# Shaping a nanobody against a bacterial ferredoxin

The binder covers a patch of short strands and loops, where acidic side chains lie near histidines, prolines and a leucine. This surface belongs to the ferredoxin component of the bacterial naphthalene 1,2-dioxygenase and salicylate 5-hydroxylase systems.

Target sequence: MTAPEGYVAVKRYDEIPEGGIVPFEVDDDERILVKLEGKIYALSGICTHEYAELAEGDLEDHVIYCPLHGSGFDLETGRVTALPATQPLPVYDVQVVDGVVYVSREPRQG

Starting nanobody: QVQLQESGGGLVQPGGSLTLSCAASGYSISTYYSGWFRQAPGKENEGVAAISPSGDSTTYADSVKGRFTISRDNAKDTVYLRMNSLKPEDTAIYYCASGDPKIRRSKESQYWGQGTQVTVSS

Co-folded model of the target and the binder:
Amino acid sequence: MTAPEGYVAVKRYDEIPEGGIVPFEVDDDERILVKLEGKIYALSGICTHEYAELAEGDLEDHVIYCPLHGSGFDLETGRVTALPATQPLPVYDVQVVDGVVYVSREPRQG
Amino acid sequence: QVQLQESGGGLVQPGGSLTLSCAASGYSISTYYSGWFRQAPGKENEGVAAISPSGDSTTYADSVKGRFTISRDNAKDTVYLRMNSLKPEDTAIYYCASGDPKIRRSKESQYWGQGTQVTVSS
């Protein structure tokens, strides 16, 4: 199976639980996949306020919350929705092809 | 009842300065992170600045670093945003926010003000 240009294969769609936050890496860059209402989101896995693994965080109302101090980031845009973070979280484009989740190597330009 | 009330907004020329205040009532800010978000017309909210409960740690959006300074006076339950070298792109409604660092689920831990308008125009 050949990945779309600029994308990497990460995981099968059906292996990601609804409401799940699944960590992965691309070139030593820590990222997460989130499945919410059947849609797959890909974001940086590291809170922009202080180092913390967002895979250990909480998901509520299309926002992922950092487990350290509760910084919130919108799943679609990475925009900060809750303090103390002030910088947005990098987000990545996702394609699901033949049941496989592909994530872009480069972040979405905003 | 918990309330955050912003003040100090207004019209200012490019290069000018304003200081925003955020007065808290119904709780003590001394154990909360505090900060500012802004929303320009037709755009999404963005974080501007945040300050730790003690005031020992501050963070800023890249677009405002070196121009804006956040501070707090816990005895007065007030947070400030000093804005220097203002630009037209700083035009927005500015919202004060406060969050309890002990509550990991932040929806229930965040208080917000009603906002104050800052307009930078000649």
């Amino acid at each position: 199976m050949t990945a779309p240009e600029g994308y990497v294969a990460v995981k099968r769609y059906d292996e990601i639980p609804e409401g799940g936050i699944v960590p992965f890496e691309v070139d030593d860059d820590e990222r997460i996949l989130v499945k919410l209402e059947g849609k797959i989101y890909a974001l940086s896995g590291i809170c922009t306020h202080e180092y913390a693994e967002l895979a250990e965080g909480d998901l509520e109302d299309h926002v992922i919350y950092c487990p350290l101090h509760g910084s919130g980031f919108d799943l679609e845009t990475g925009r900060v929705t809750a303090l103390p973070a002030t910088q947005p979280l990098p987000v990545y484009d996702v394609q699901v092809v033949d049941g496989v989740v592909y994530v872009s190597r480069e972040p979405r330009q905003g | 009842q918990v309330q955050l009330q912003e003040s100090g907004g207004g019209l200012v020329q490019p290069g000018g300065s304003l200081t925003l205040s955020c007065a808290a009532s119904g709780y003590s800010i001394s154990t909360y992170y505090s900060g500012w978000f802004r929303q320009a017309p037709g755009k999404e909210n963005e974080g501007v600045a945040a300050i730790s409960p003690s005031g020992d740690s501050t963070t800023y959006a890249d677009s405002v670093k070196g121009r804006f300074t956040i501070s707090r006076d816990n005895a007065k339950d007030t947070v400030y945003l000093r804005m220097n070298s203002l630009k037209p792109e700083d035009t927005a409604i500015y919202y004060c926010a406060s969050g309890d660092p002990k509550i990991r689920r932040s929806k229930e831990s965040q208080y917000w003000g009603q906002g104050t308008q800052v307009t930078v125009s000649s």

Residues are numbered sequentially along each chain, not by an antibody scheme. All structures and outcomes here are computed, and none has been confirmed by experiment. Each variant is built from the working design, the best so far, and compared with it.

## 1. Gly99Lys

The Gly99Lys replacement in CDR3 is predicted to enhance affinity greatly. Glycine makes no steady contact, whereas lysine packs against the target's Gly70 and Leu83 and hydrogen-bonds to the Gly70 backbone. Elsewhere, the binder's Pro101 meets target His69, and its Gln110 bonds to the backbone of target Thr81. Lysine probably fills unused space while placing its amine at a backbone carbonyl. It is carried forward.

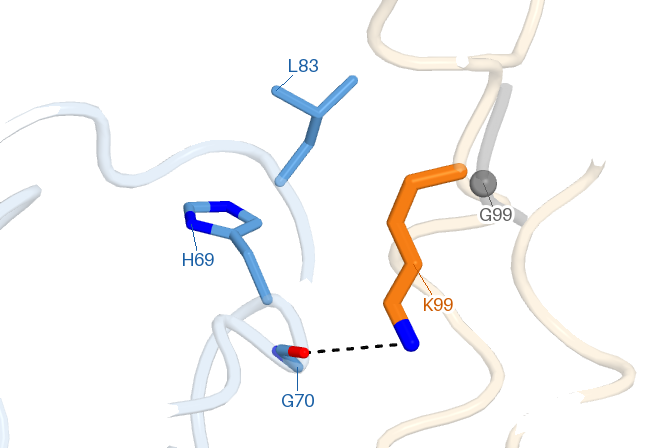
Gly99Lys beside target His69, Gly70 and Leu83, with the old side chain gray, the new one orange and target residues blue. Dashes in these pictures mark polar contacts in a single prediction; the text follows the consensus of the predictions, so the two can differ.

## 2. Lys99Leu

With Lys99Leu, the variant falls far below the working design in predicted binding. No reliable pose emerges, so its contacts cannot be read. Leucine is shorter, branched and unable to reproduce lysine's hydrogen bond to target Gly70, which suggests that hydrophobic bulk alone is insufficient. Lysine stays.

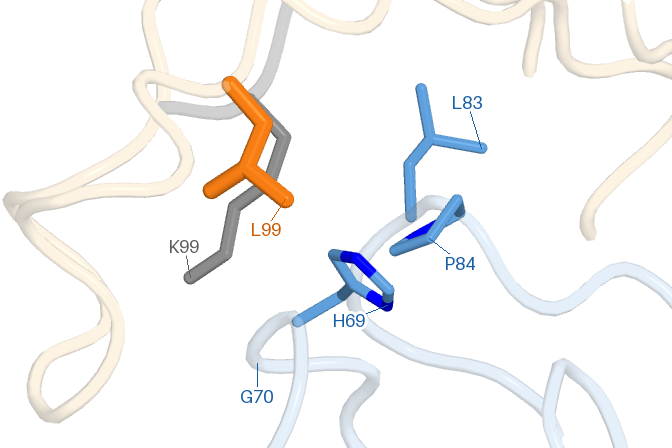
Lys99Leu with target His69, Gly70, Leu83 and Pro84.

## 3. Arg104Tyr

For Arg104Tyr in CDR3, the prediction is essentially no effect. Arginine forms a salt bridge with target Asp58, bonds to the Glu56 backbone and rests on Pro67, while tyrosine only grazes Tyr65, Cys66, Pro67 and Gly70. Arginine's contacts may therefore be worth less than they appear, though the variant also gains a bond from binder Thr59 to the target's Pro84 backbone. Arginine is retained.

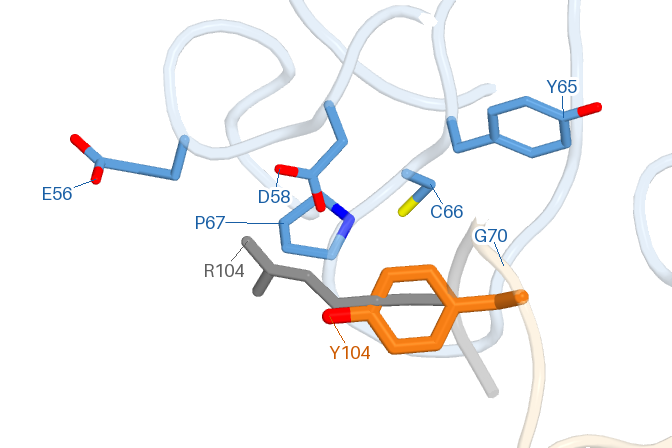
Arg104Tyr with target Glu56, Asp58, Tyr65, Cys66, Pro67 and Gly70.

## 4. Ala50Pro

With Ala50Pro in CDR2, the binder is expected to underperform the working design. Alanine sits against target Pro84, but proline meets Thr86 instead. Binder Tyr33 loses target His69, and binder Phe37 loses Thr81 and Ala82. The rigid ring may disturb how this face of the nanobody seats, so alanine stays.

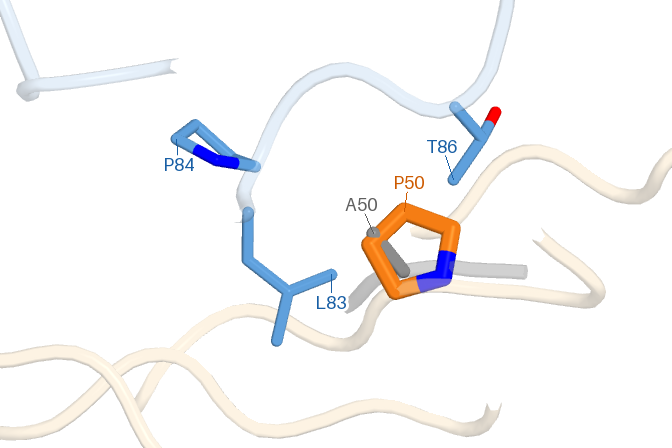
Ala50Pro with target Leu83, Pro84 and Thr86.

## 5. Tyr33Phe and Ser106Gly

Together, Tyr33Phe in CDR1 and Ser106Gly in CDR3 enhance predicted affinity. Phenylalanine keeps tyrosine's packing against target His49, His69 and Pro84, so the hydroxyl seems dispensable. At binder position 106, the backbone hydrogen bond moves from target Glu60 to Tyr65, perhaps through glycine's flexibility. Neither replacement can be credited alone, and both enter the working design.

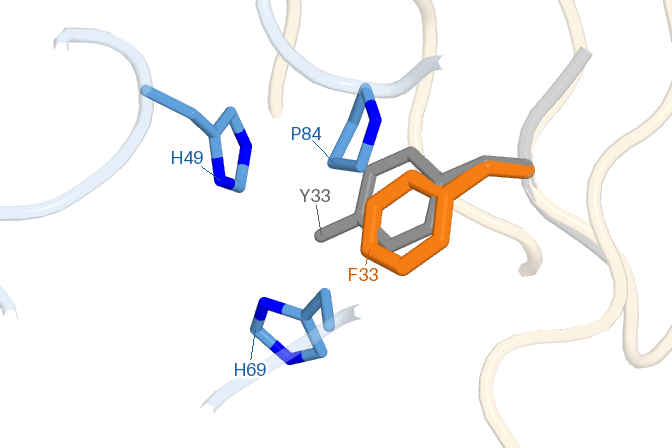
Tyr33Phe with target His49, His69 and Pro84.

## 6. Ala50Gly and Arg104Asp

The variant carrying Ala50Gly and Arg104Asp trails the working design by a wide margin in modelled binding. Binder position 50 gives up its packing on target Pro84, position 104 leaves target Pro67, and binder Arg105 loses its salt bridge to target Glu60. Removing a methyl group or bringing negative charge toward an acidic surface could each be costly, but their effects cannot be separated. Neither is kept.

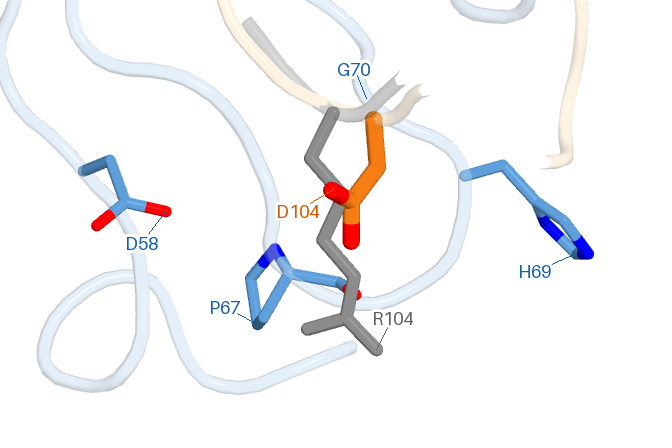
Arg104Asp with target Asp58, Pro67, His69 and Gly70.

## 7. Ser34Met

Ser34Met in CDR1 has no appreciable computed effect. Serine and methionine both merely brush target Leu83, so the longer side chain apparently finds no extra surface to cover. A salt bridge appears between binder Arg105 and target Asp58 without evident benefit. Serine remains.

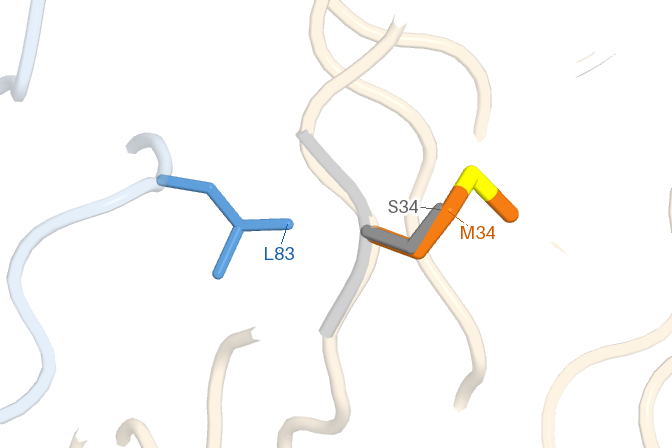
Ser34Met beside target Leu83.

## 8. Lys107Arg

A binder with Lys107Arg in CDR3 is expected to track the working design closely. Lysine lightly touches target Tyr65, and arginine lightly touches Tyr65 and Asp61. Exchanging one positive side chain for another probably matters little at such a loose contact, and lysine is retained.

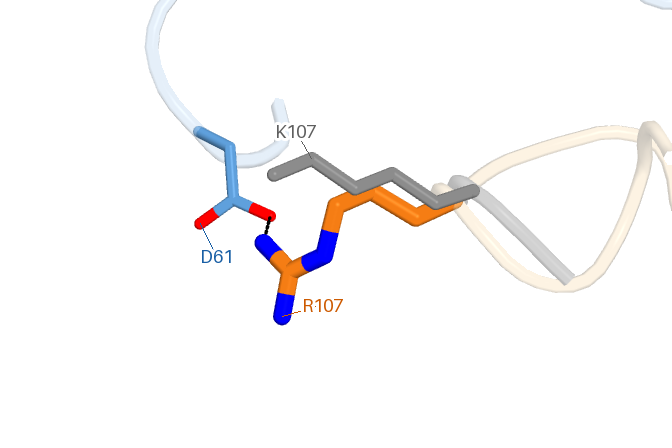
Lys107Arg beside target Asp61.

## 9. Ala97Glu

The Ala97Glu replacement at the base of CDR3 reduces predicted affinity. Glutamate preserves alanine's packing on target Leu83 and adds a hydrogen bond to its backbone. However, binder Lys99, Gly106 and Gln110 lose their bonds to target Gly70, Tyr65 and Leu83, respectively. The larger, charged residue seems to unsettle CDR3 more than new contacts can repay. Alanine stays.

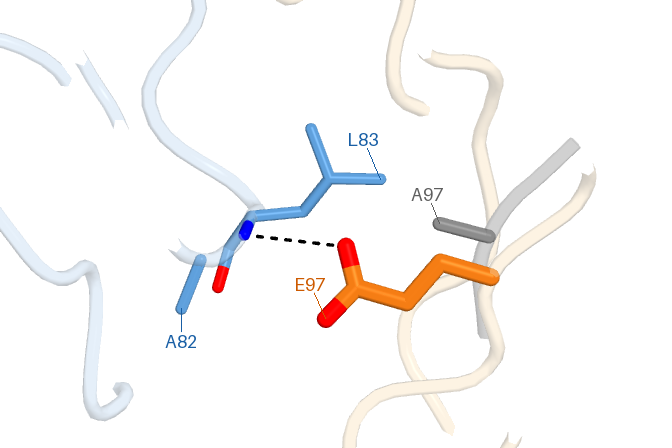
Ala97Glu with target Ala82 and Leu83.

## 10. Phe33Lys

Phe33Lys leaves the variant far behind the working design in predicted binding. Lysine still touches target Pro84 and bonds to the His69 backbone, but phenylalanine's packing against His49 and His69 disappears. Since tyrosine also makes those contacts, a broad aromatic ring is probably what this site needs. Phenylalanine is kept.

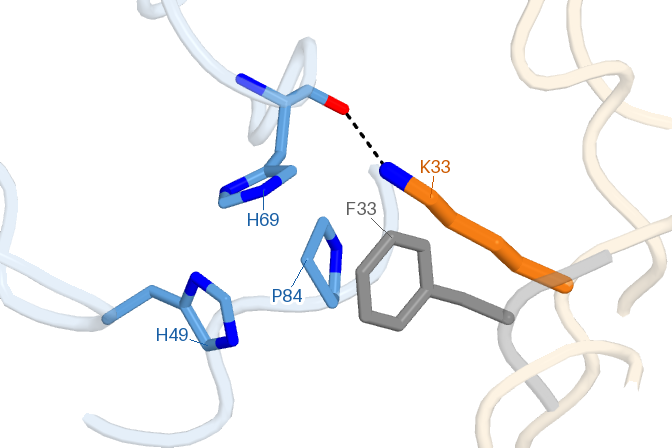
Phe33Lys with target His49, His69 and Pro84.

## 11. Gly35Met

Gly35Met in CDR1 is computed to be strongly unfavorable. Glycine lies just within reach of target Leu83, and with methionine the complex has no dependable pose. A side chain here may occupy room that the target's loop needs, although no contacts are available to confirm this. Glycine remains.

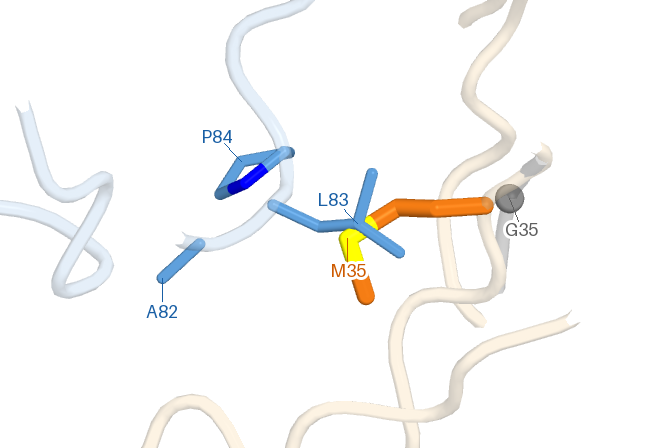
Gly35Met laid onto the earlier design's pose, with target Ala82, Leu83 and Pro84.

## 12. Arg105Tyr

With Arg105Tyr in CDR3, the binder is predicted to outbind the working design. Arginine packs on target Asp58 and Tyr65 and forms a salt bridge with Glu60, while tyrosine packs against all of them. The gain comes despite losing that bridge and the bond from binder Gly106 to target Tyr65. A flat ring may cover this strand surface better than a flexible, charged chain. Tyrosine is carried forward.

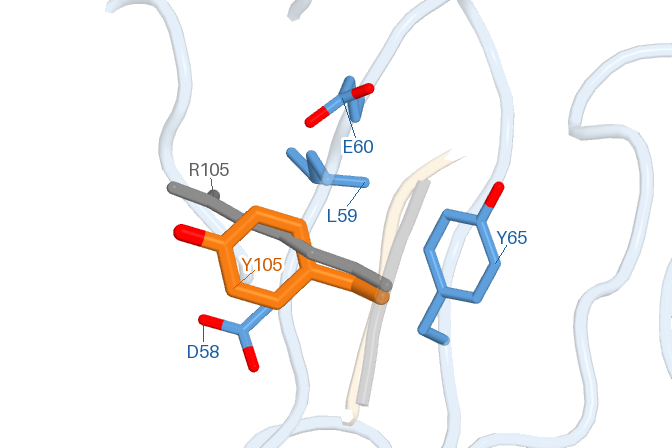
Arg105Tyr with target Asp58, Leu59, Glu60 and Tyr65.

## 13. Gln110Asn

The Gln110Asn replacement in CDR3 sharply lowers predicted affinity. Glutamine hydrogen-bonds to the backbone of target Thr81 and Leu83 while packing on Ala82, and asparagine retains only the packing. It carries the same amide on a chain one carbon shorter, so it probably cannot reach. Glutamine stays.

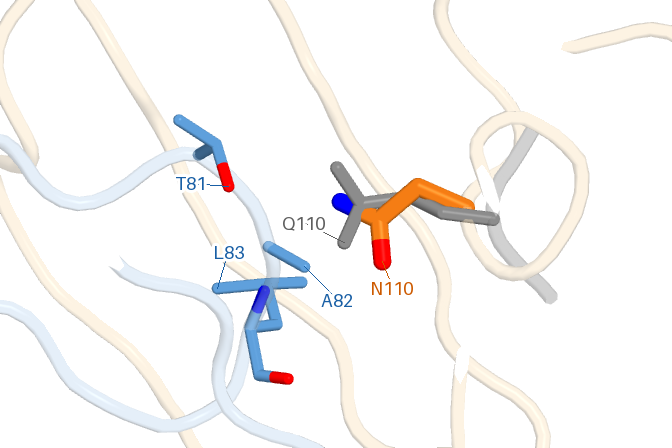
Gln110Asn with target Thr81, Ala82 and Leu83.

## 14. Lys99Gln

With Lys99Gln, modelled binding is far weaker than in the working design. Glutamine still packs on target Leu83, but it bonds to the His69 backbone and loses both the packing and the bond at Gly70. Alongside the glycine and leucine results, this suggests that the site needs lysine's reach, its positive charge, or both. Lysine is retained.

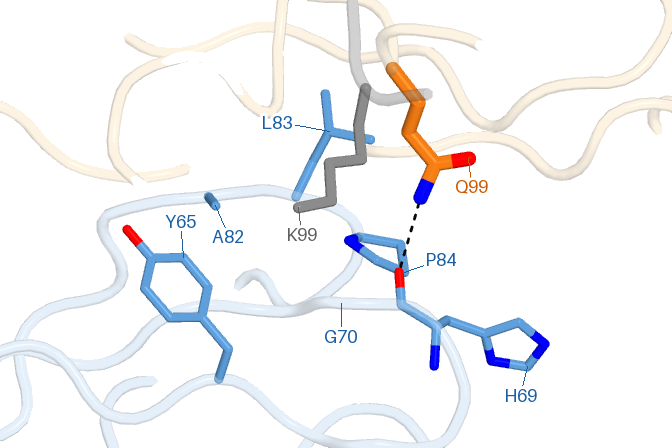
Lys99Gln with target Tyr65, His69, Gly70, Ala82, Leu83 and Pro84.

## 15. Ser34Leu and Tyr105Asp

The prediction for Ser34Leu with Tyr105Asp is strongly unfavorable. Leucine, like serine, only skims target Leu83. Aspartate keeps contact with target Asp58 and Tyr65, but puts negative charge close to Asp58 and Glu60, where tyrosine offers a neutral ring. Repulsion is a plausible cause, though a cost from leucine cannot be excluded. Both replacements are dropped.

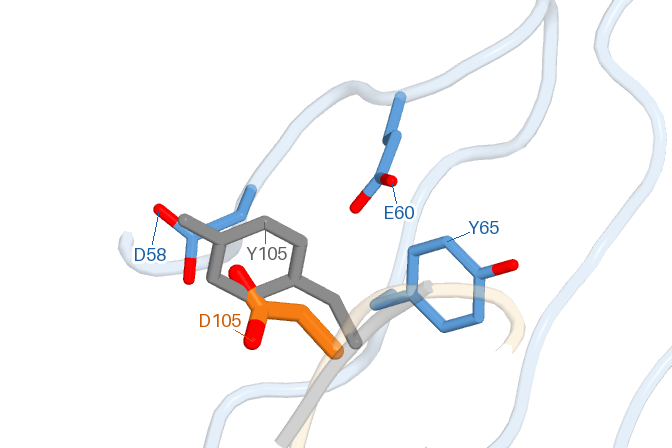
Tyr105Asp with target Asp58, Glu60 and Tyr65.

## 16. Gly35Arg

A binder containing Gly35Arg is expected to underperform the working design badly. Glycine's faint contact with target Leu83 gives way to a complex that cannot be placed with confidence. Arginine and methionine differ in chemistry yet fare alike, pointing to size as the likely problem. Glycine stays.

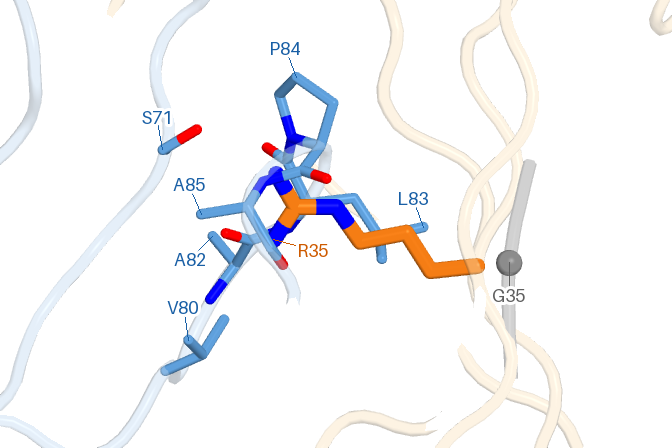
Gly35Arg laid onto the earlier design's pose, with target Ser71, Val80, Ala82, Leu83, Pro84 and Ala85.

## 17. Gly106Asn

The Gly106Asn replacement reduces predicted affinity. Glycine brushes target Glu60 and Tyr65, and asparagine brushes only Glu60. So small a change in contacts does not explain the result, though the loop may benefit from glycine's conformational freedom. Glycine is kept.

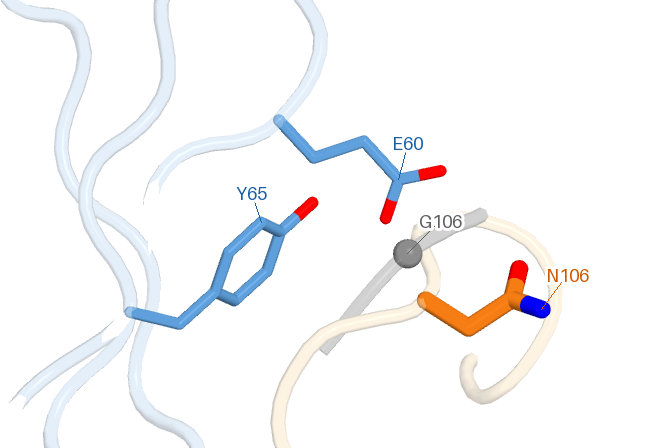
Gly106Asn with target Glu60 and Tyr65.

## 18. Gln110Leu

The Gln110Leu variant ranks far below the working design in computed binding. Leucine packs on target Ala82 but cannot make glutamine's bonds to the Thr81 and Leu83 backbone, and binder Lys99 also loses its bond to target Gly70. As with asparagine, packing alone seems inadequate. Glutamine remains.

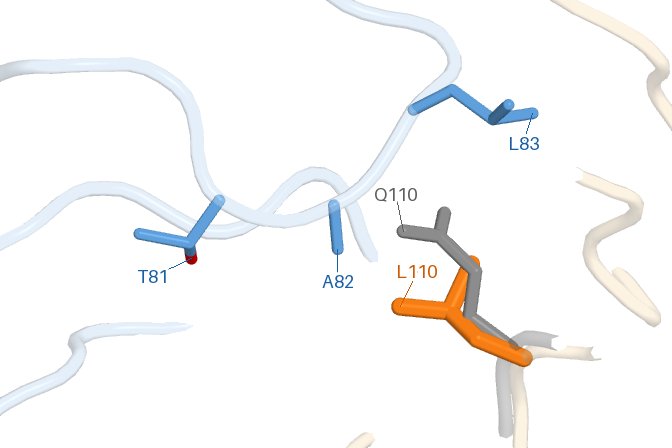
Gln110Leu with target Thr81, Ala82 and Leu83.

## The resulting design

The best design overall is variant 12, which combines Tyr33Phe, Gly99Lys, Arg105Tyr and Ser106Gly. Its interface is modelled with confidence, and it is predicted to bind far better than the starting nanobody.

Final sequence: QVQLQESGGGLVQPGGSLTLSCAASGYSISTYFSGWFRQAPGKENEGVAAISPSGDSTTYADSVKGRFTISRDNAKDTVYLRMNSLKPEDTAIYYCASKDPKIRYGKESQYWGQGTQVTVSS

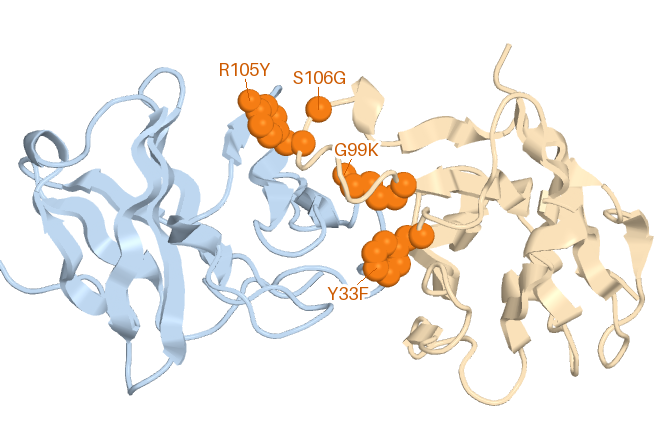
The whole final complex, with the target pale blue, the binder pale orange and side chains that differ from the start as orange spheres.

## What this target wants

The predictions favor side chains that reach the target's exposed backbone: lysine at binder position 99 for Gly70, and glutamine at 110 for Thr81 and Leu83. They also favor aromatic rings at 33, against target His69 and Pro84, and at 105, across target Asp58, Glu60 and Tyr65.

Around target Leu83 and Pro84, the preference is for small residues: glycine at 35 and alanine at 50 and 97. Glycine also suits 106. In the framework, binder Phe37 covers target Val80 through Leu83, while binder Glu44 and Asp62 pair with target Arg79 and Gln87, though none of these is varied. Positions 34, 104 and 107 each tolerate a replacement without predicted gain.

The predictions argue against bulk at 35, proline at 50, glutamate at 97, lysine at 33, and shorter or nonpolar residues at 99 and 110. Negative charge near target Asp58 and Glu60 also looks unfavorable, although that evidence comes only from paired replacements, and binder Glu108 still lies close to Glu60 in the final model.